Shaping a minibinder against YbeY

The target is YbeY from Thermanaerothrix, a ribonuclease involved in ribosomal RNA maturation. The site spans several strands, neighboring helices and a loop, mixing hydrophobic patches with acidic side chains.

Target sequence: MINLVISPSFESTIPQKVILKSAEAVLLHERKDVDLSIVISDNQELQRLNREFLGHDAPTDVLSFPLGEIDPDTQRLYAGDVIISWEKVVEQAQKSGHSLECELALLVIHGVLHLFGYDHATKDEKQEMWQIQGDILKNLGCDPQILPE

Starting binder, 77 residues forming two helices: MSEIERAEEMFLWRLRHALEIVNNMLREAEEIEDEEEREELEEKAARYAARPLRLYARRFRRDLREARRRQRRQQQQ

Folding the sequences together gives this model.
């Protein structure tokens, strides 16, 4: 089950179906049957979280907080939470020329892959992660050439 | 900050963040005019609130056990 939480200030502008479709596409591609949450928030909250828990006092577009526990009520694995800055989605879509929908999809895909242990710290890790992101974006009808950073 | 203190702060942050999420969902529901749509969001908020306490507590207990195990090994060396 994918829980979607959107800050009230953004809800009327965000294509919520894109978030669910993108996260489901990652689950299908990775053959994962897990629960997770996607939180849409602002730059201020992501910068605070990045500083306080990851030690980086810098703006960021997406953060992933793995949890990795079995829910005793459902017997399903809860993978964790993905938190995205809507303001960064808008900014990056404008810079790249991508639609808001495709930029949002990219950040959702990126964040969910991080919950599953993908990273881009080394060249080989980056190549694998970017390939998967690109494949999923293409299947969603989006240009796979944009990278979140 | 010790490993134990870090586990405590992460647990508290997750609880505070979960409460903020629930509060935002409930505040949003108050502004929805359509009764069915409002009730759906209220139900989603209730499901979310019931879940993080148990899940976060499980992770917290695991983090504490691992930190204490490492601390005991250091004292035995």
């Amino acid at each position: 089950m994918i829980n979607l939480v959107i800050s009230p200030s953004f809800e009327s502008t965000i294509p919520q179906k894109v978030i669910l479709k993108s996260a489901e596409a990652v689950l299908l591609h990775e053959r994962k049957d897990v629960d997770l949450s996607i939180v849409i928030s602002d730059n201020q909250e992501l910068q605070r979280l990045n500083r306080e828990f990851l030690g980086h006092d810098a703006p960021t577009d997406v953060l992933s907080f793995p949890l990795g526990e079995i829910d005793p009520d459902t017997q399903r694995l809860y993978a964790g939470d993905v938190i995205i800055s809507w303001e960064k989605v808008v900014e990056q879509a404008q810079k790249s020329g991508h639609s808001l929908e495709c930029e949002l999809a990219l950040l959702v895909i990126h964040g969910v892959l991080h919950l599953f242990g993908y990273d881009h710290a080394t060249k080989d890790e980056k190549q694998e992660m970017w390939q998967i992101q690109g494949d999923i974006l293409k299947n969603l009808g989006c240009d796979p050439q944009i990278l979140p950073e | 900050m010790s490993e134990i203190e870090r586990a405590e702060e992460m647990f508290l942050w997750r609880l505070r963040h979960a409460l903020e999420i629930v509060n935002n969902m409930l505040r949003e529901a108050e502004e929805i005019e359509d009764e069915e749509e409002r009730e759906e969001l209220e139900e989603k908020a209730a499901r979310y609130a019931a879940r993080p306490l148990r899940l976060y507590a499980r992770r917290f207990r695991r983090d504490l056990r691992e930190a204490r195990r490492r601390q005991r090994r250091q004292q035995q060396q």

All structures and binding changes here are computed predictions, not measurements. Each trial makes substitutions in the baseline, the best binder so far.

1. Q: Binder Ile21 rests on target Val5 and Val39, while binder Asp34 makes no lasting contact. How should I21K/D34S rank against the baseline? A: Far above it, by prediction, so both substitutions are kept. Lys21 lies against target Asn3 and Val5 and hydrogen-bonds to the Leu4 backbone, while binder His17, Asn24 and Arg27 gain polar contacts. Lysine may anchor this strand, though neither substitution is tested alone.

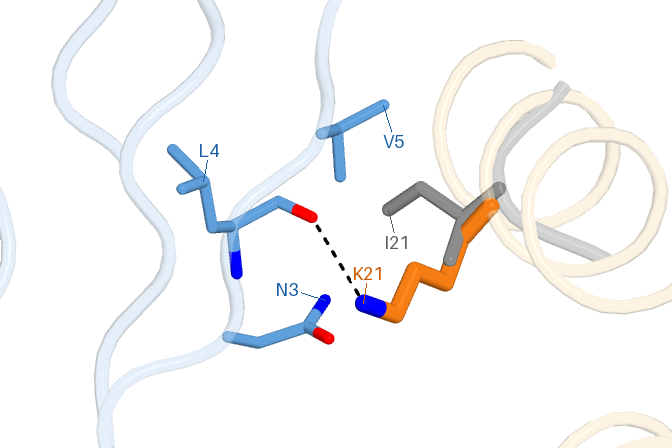
I21K by target Asn3, Leu4 and Val5 (blue), with the old side chain (gray) overlaid on the pose of the new (orange). Only one of the repeated predictions is pictured each time, with dashes for its possible hydrogen bonds; a bond that most other predictions lack is treated as absent in the text.

2. Q: Binder Met10 touches target Phe53 and Phe65, Arg54 pairs with target Asp73, and Tyr56 meets target Leu67. Does M10D/R54L/Y56L improve or worsen binding? A: It greatly worsens predicted binding. No reliable pose emerges; placing a charge against aromatic rings and removing a salt bridge could both hurt.

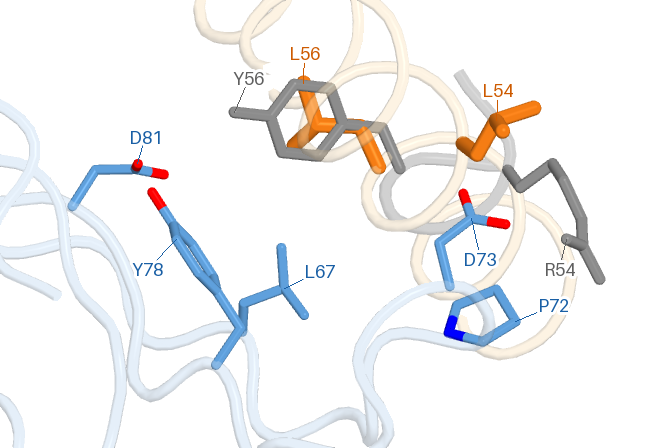
R54L and Y56L overlaid on the earlier pose, near target Leu67, Asp73 and Tyr78.

3. Q: Binder Arg6 leans on target Phe53, and Arg59 on target Leu67 and Glu69. Should I expect R6E/R59E to boost binding? A: No, expect a decline. Glu6 only grazes the target, and Glu59 loses the hydrogen bond to target Leu67's backbone. Target Glu52 and Glu69 probably repel the new acids.

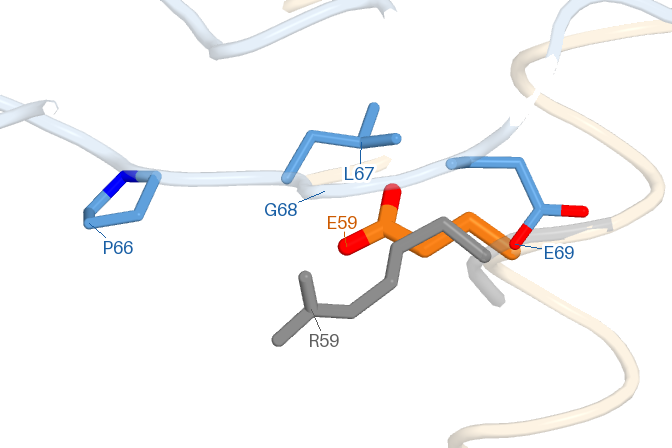
R59E beside target Leu67 and Glu69.

4. Q: Binder Arg14 bonds to target Asp81 and the Phe65 and Pro66 backbone, while Lys21 holds target Leu4. Good or bad for binding: R14I/K21V? A: Very bad, the model predicts. The binder cannot be placed confidently, perhaps because neither new side chain can hydrogen-bond.

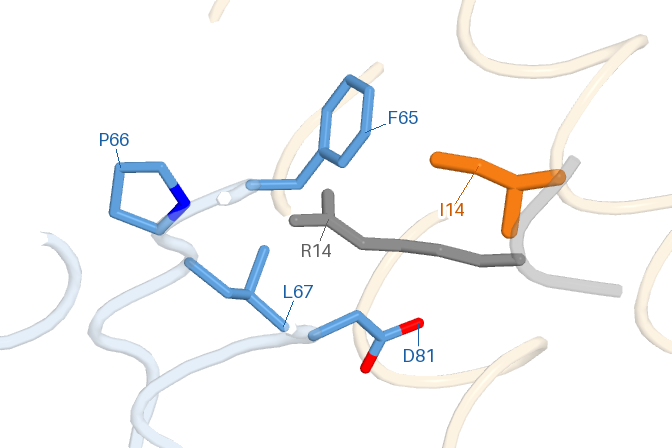
R14I near target Phe65, Pro66 and Asp81.

5. Q: Binder Glu20 touches target Val5, and Arg14 links the target backbone to Asp81. Would R14K/E20I make a poorer binder? A: Yes, a far poorer one in the model. Ile20 still meets Val5, and Lys14 keeps the Asp81 salt bridge but loses the backbone bonds. Charge alone seems unable to replace arginine's multiple hydrogen-bond donors.

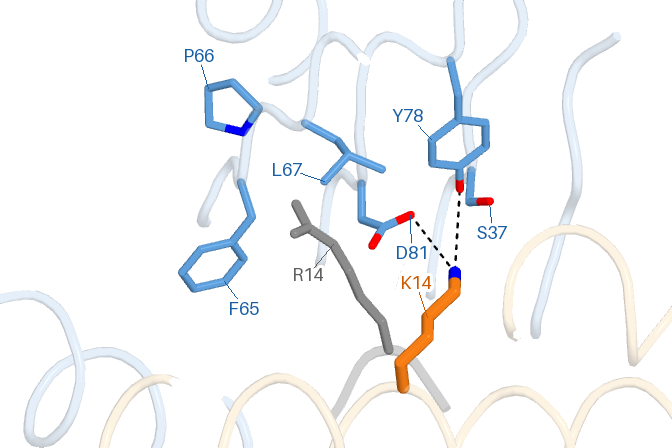
R14K with target Phe65, Pro66 and Asp81.

6. Q: Binder Asn24 and Arg59 hydrogen-bond to the target backbone at Ile6 and Leu67, respectively. Where should N24R/R59Y rank? A: Far below the baseline, by prediction. The pose is uncertain, but the replacements may fit those backbone sites poorly, and tyrosine removes a positive charge near target Glu69.

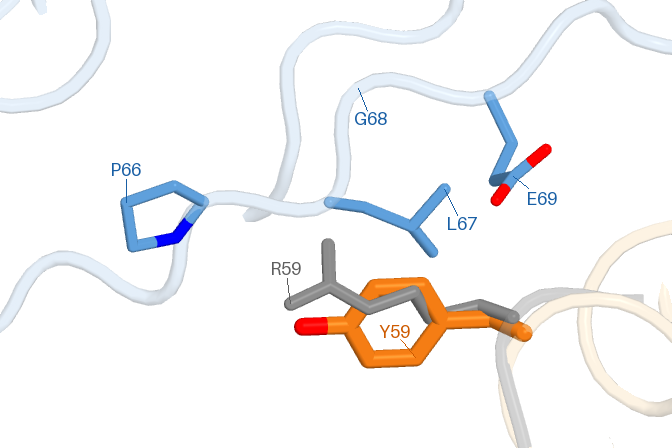
R59Y near target Leu67 and Glu69.

7. Q: Binder Arg27 and Arg62 form salt bridges with target Glu11 and Glu69, respectively. Does R27S/R62P help or hurt? A: It hurts predicted binding badly, leaving no dependable pose. Both charges disappear, and proline probably disrupts the second helix.

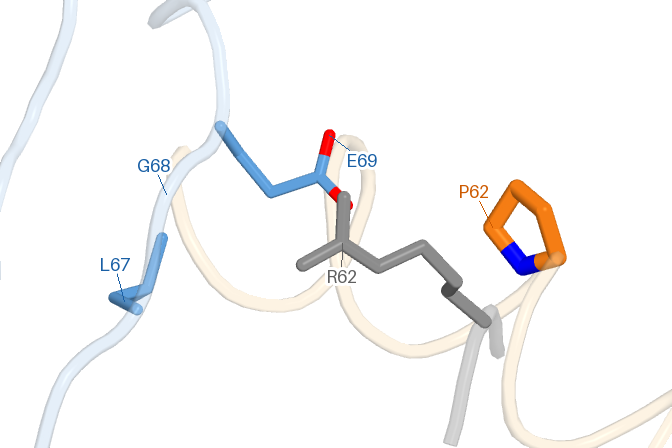
R62P overlaid on the earlier pose, beside target Glu69.

8. Q: Binder Trp13 nestles among target Leu49, Phe65 and Ile83, His17 bonds to target Asp81, and Glu20 meets target Val5. Should W13V/H17M/E20W boost binding? A: No, a decline is predicted. Met17 reaches target Val39 and Ile83, and Trp20 spreads over target Val5, Pro8 and their neighbors, but Val13 keeps only Leu49. The added packing apparently cannot make up for Trp13's ring.

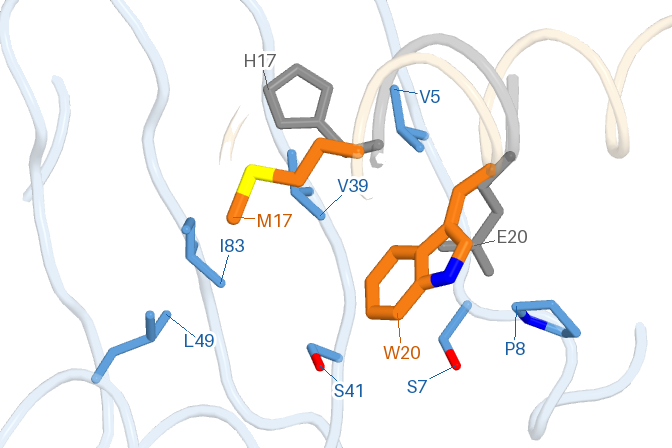
E20W and H17M among target Val5, Pro8, Val39 and Ile83.

9. Q: Binder Arg6 touches target Phe53, while binder Arg14 and Arg54 pair with target Asp81 and Asp73. Good or bad: R6H/R14G/R54L? A: Very bad for computed binding. No trustworthy pose results, plausibly because two salt bridges vanish and glycine loosens the first helix.

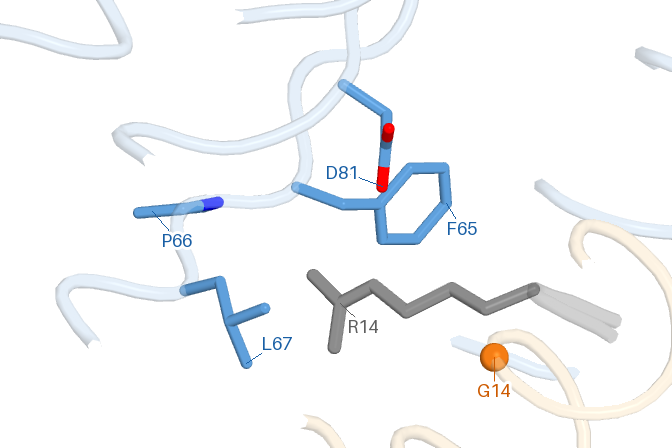
R14G near target Phe65, Pro66 and Asp81.

10. Q: Binder Pro52 has no stable partner, and Arg62 pairs with target Glu69. Would P52M/R62K make a poorer binder? A: No, a better one is predicted, and it becomes the baseline. Lys62 keeps the salt bridge, Met52 reaches target Tyr78, and binder Tyr56 gains hydrogen bonds to target Tyr78 and Asp81. Removing proline may steady the helix, though the two substitutions' effects cannot be separated.

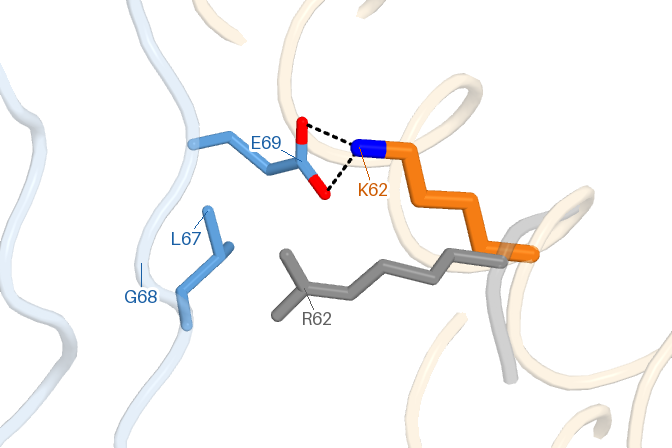
R62K beside target Glu69.

11. Q: Binder Asn24 bonds to target Ile6's backbone, and Met52 touches target Tyr78. How should N24S/M52V rank? A: About level with the baseline in the model, so it is not kept. Ser24 bonds to target Glu11 instead, and Val52 loses Tyr78, suggesting that methionine's contact is dispensable.

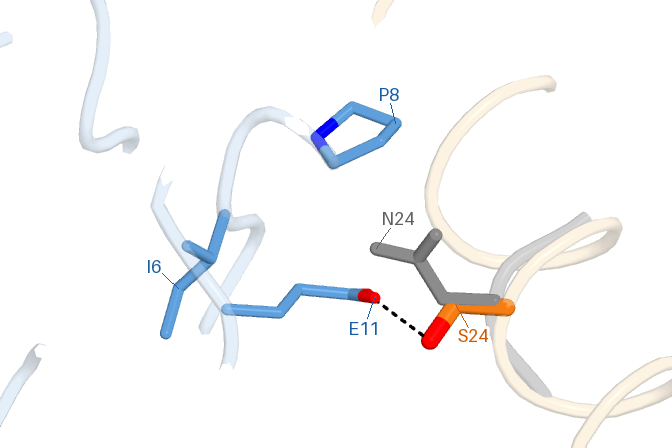
N24S near target Ile6, Pro8 and Glu11.

12. Q: Binder Glu9 sits by target Glu52 and Phe53, Glu20 on target Val5 and Pro8, and Leu55 on target Glu69, Asp71 and Tyr78. Does E9A/E20V/L55I improve or worsen binding? A: It improves predicted binding, and all three carry forward. Ala9 keeps Phe53, Val20 keeps Val5, and Ile55 trades Glu69 for target Leu67. Less charge repulsion and better hydrophobic matching may both contribute.

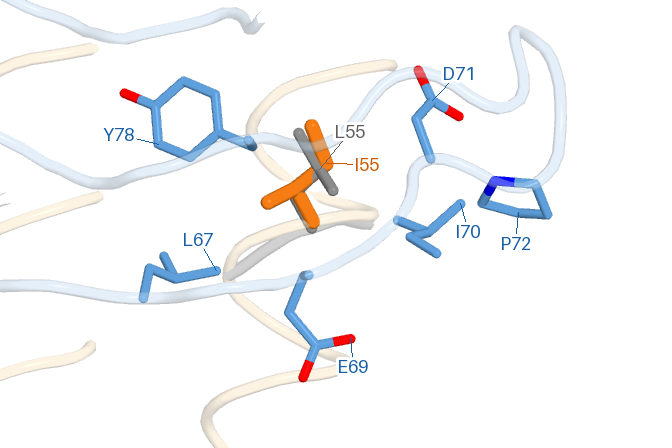
L55I among target Leu67, Asp71 and Tyr78.

13. Q: Binder Arg6 holds target Phe53, Arg27 brushes target Pro8 and Glu11, and Tyr56 bonds to target Tyr78 and Asp81. Should I expect a boost from R6L/R27Q/Y56I? A: No, expect little change; the baseline stays. Leu6 still touches Phe53, while Gln27 and Ile56 make no lasting contact. A regained bond from binder His17 to target Asp81 may compensate.

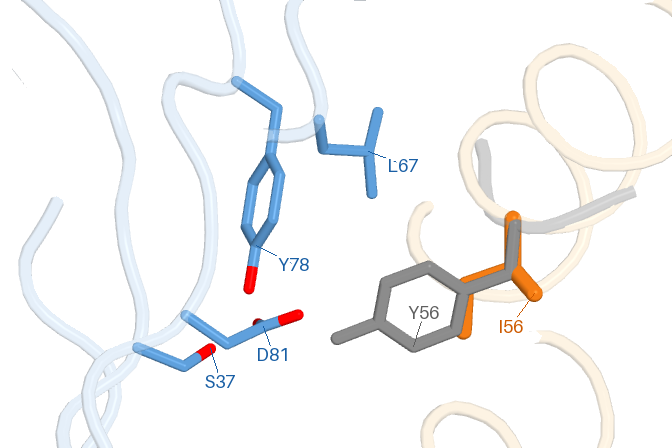
Y56I near target Leu67, Tyr78 and Asp81.

14. Q: Binder Met10 lies against target Phe53 and Phe65, His17 against target Val39, and Met52 against target Tyr78. Good or bad: M10P/H17M/M52I? A: Very bad, by prediction. With no reliable pose, contacts cannot explain it, but proline within the first helix is a likely culprit.

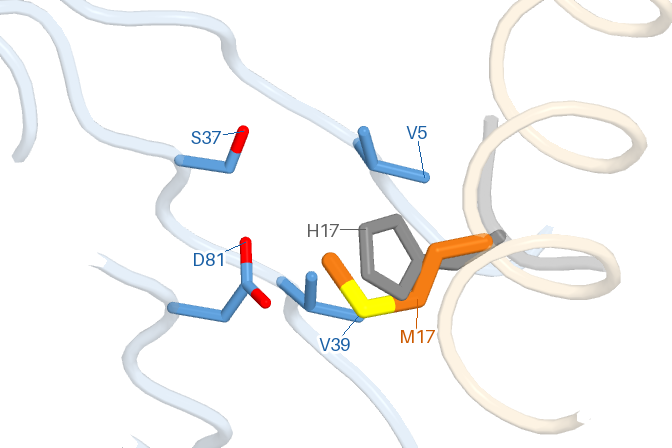
H17M near target Val39 and Asp81.

15. Q: Binder Arg14 grips the target backbone and Asp81, and Arg54 pairs with target Asp71 and Asp73. Would R14S/R54Y make a poorer binder? A: Yes, a poorer one is expected. Ser14 scarcely reaches Asp81, and Tyr54 touches only target Pro72. The lost salt bridges and backbone bonds probably account for the decline.

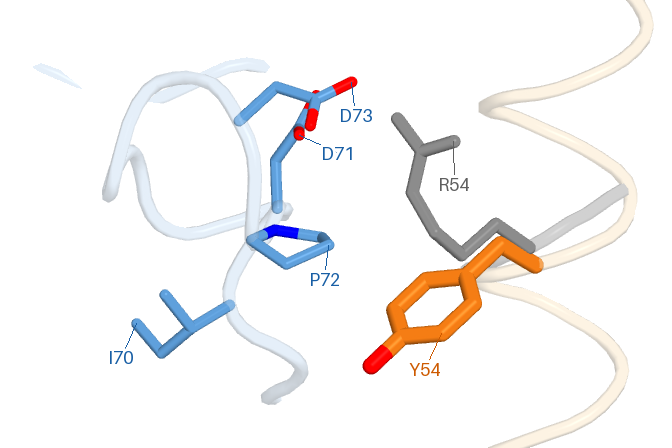
R54Y beside target Asp71, Pro72 and Asp73.

16. Q: Binder Lys21 and Arg59 bond to the target backbone at Leu4 and Leu67, and Arg59 also pairs with target Glu69. Where should K21V/R59M rank? A: Far below the baseline in predicted binding. Val21 hardly reaches the strand, and Met59 keeps its packing without the polar bonds. Both helices may lose an anchor.

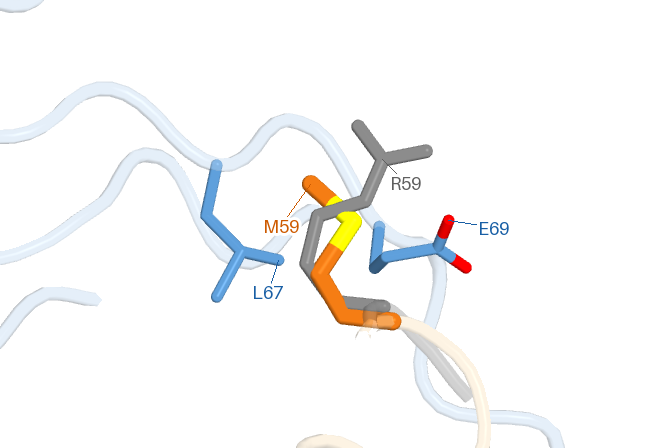
R59M against target Leu67 and Glu69.

17. Q: Binder His17 touches target Val39, and Arg59 holds target Leu67 and Glu69. Does H17I/R59K improve or worsen binding? A: Neither; it looks neutral in the model and is not kept. Ile17 meets target Val39 and Asp81, while Lys59 keeps its packing but loses the hydrogen bond and salt bridge. A positive charge may suffice here, unless Ile17 offsets a loss.

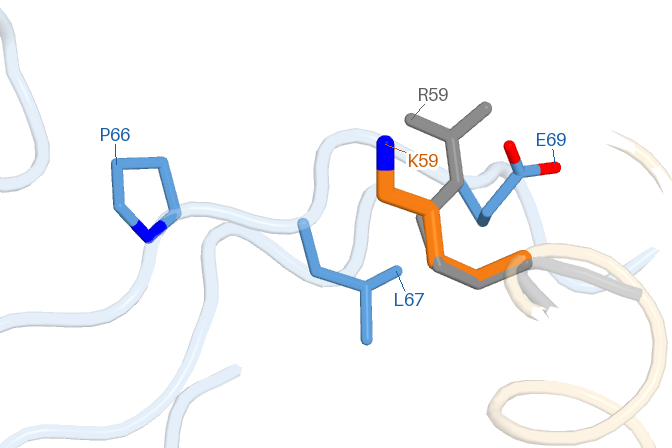
R59K beside target Pro66, Leu67 and Glu69.

18. Q: Binder Arg6 bonds to the target backbone at Phe53, and Arg14 does so at Phe65 and Pro66. Should R6Q/R14I boost binding? A: No, expect a steep decline. Gln6 switches to target Glu52's backbone, and Ile14 touches target Leu67 and Asp81 without polar bonds. Since trial 13 tolerates replacing Arg6, losing Arg14 is the likelier cause.

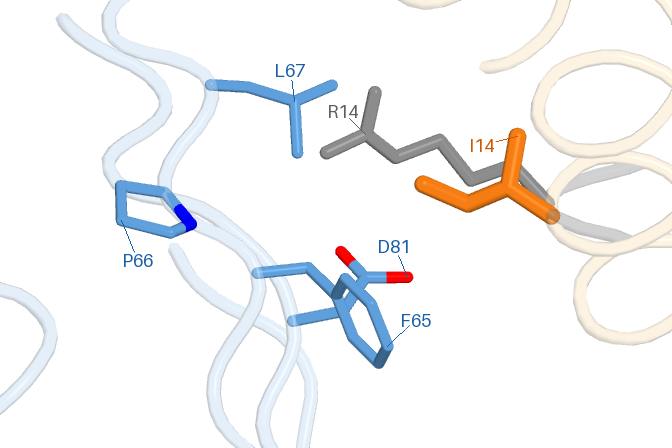
R14I among target Phe65, Pro66, Leu67 and Asp81.

The best design comes from trial 12 and carries E9A/E20V/I21K/D34S/P52M/L55I/R62K. It is predicted to bind far better than the start, with a confidently modelled interface.

Final sequence: MSEIERAEAMFLWRLRHALVKVNNMLREAEEIESEEEREELEEKAARYAARMLRIYARRFRKDLREARRRQRRQQQQ

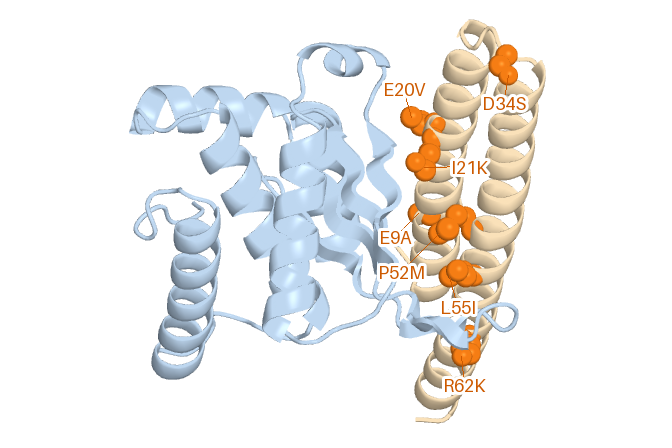
The final complex, with the target pale blue, the binder pale orange and the changed side chains as orange spheres.

What does this target want? On the binder's first helix, the predictions favor arginine at 14, reaching both target backbone and Asp81, and lysine at 21, bonding to target Leu4. Every variant replacing either fares worse, though always alongside other substitutions. They also favor large hydrophobic side chains, Met10 and Trp13, against the patch around target Phe65, and small uncharged ones at 9 and 20.

On the second helix, the predictions favor positive charges at 54, 59 and 62, facing target Glu69, Asp71 and Asp73, with a hydrophobic residue at 55 and methionine or valine at 52. Binder positions 6, 17, 27 and 56 look more forgiving. They argue against prolines within helices, acids facing the target's acidic or aromatic patches, and trading polar anchors for packing alone.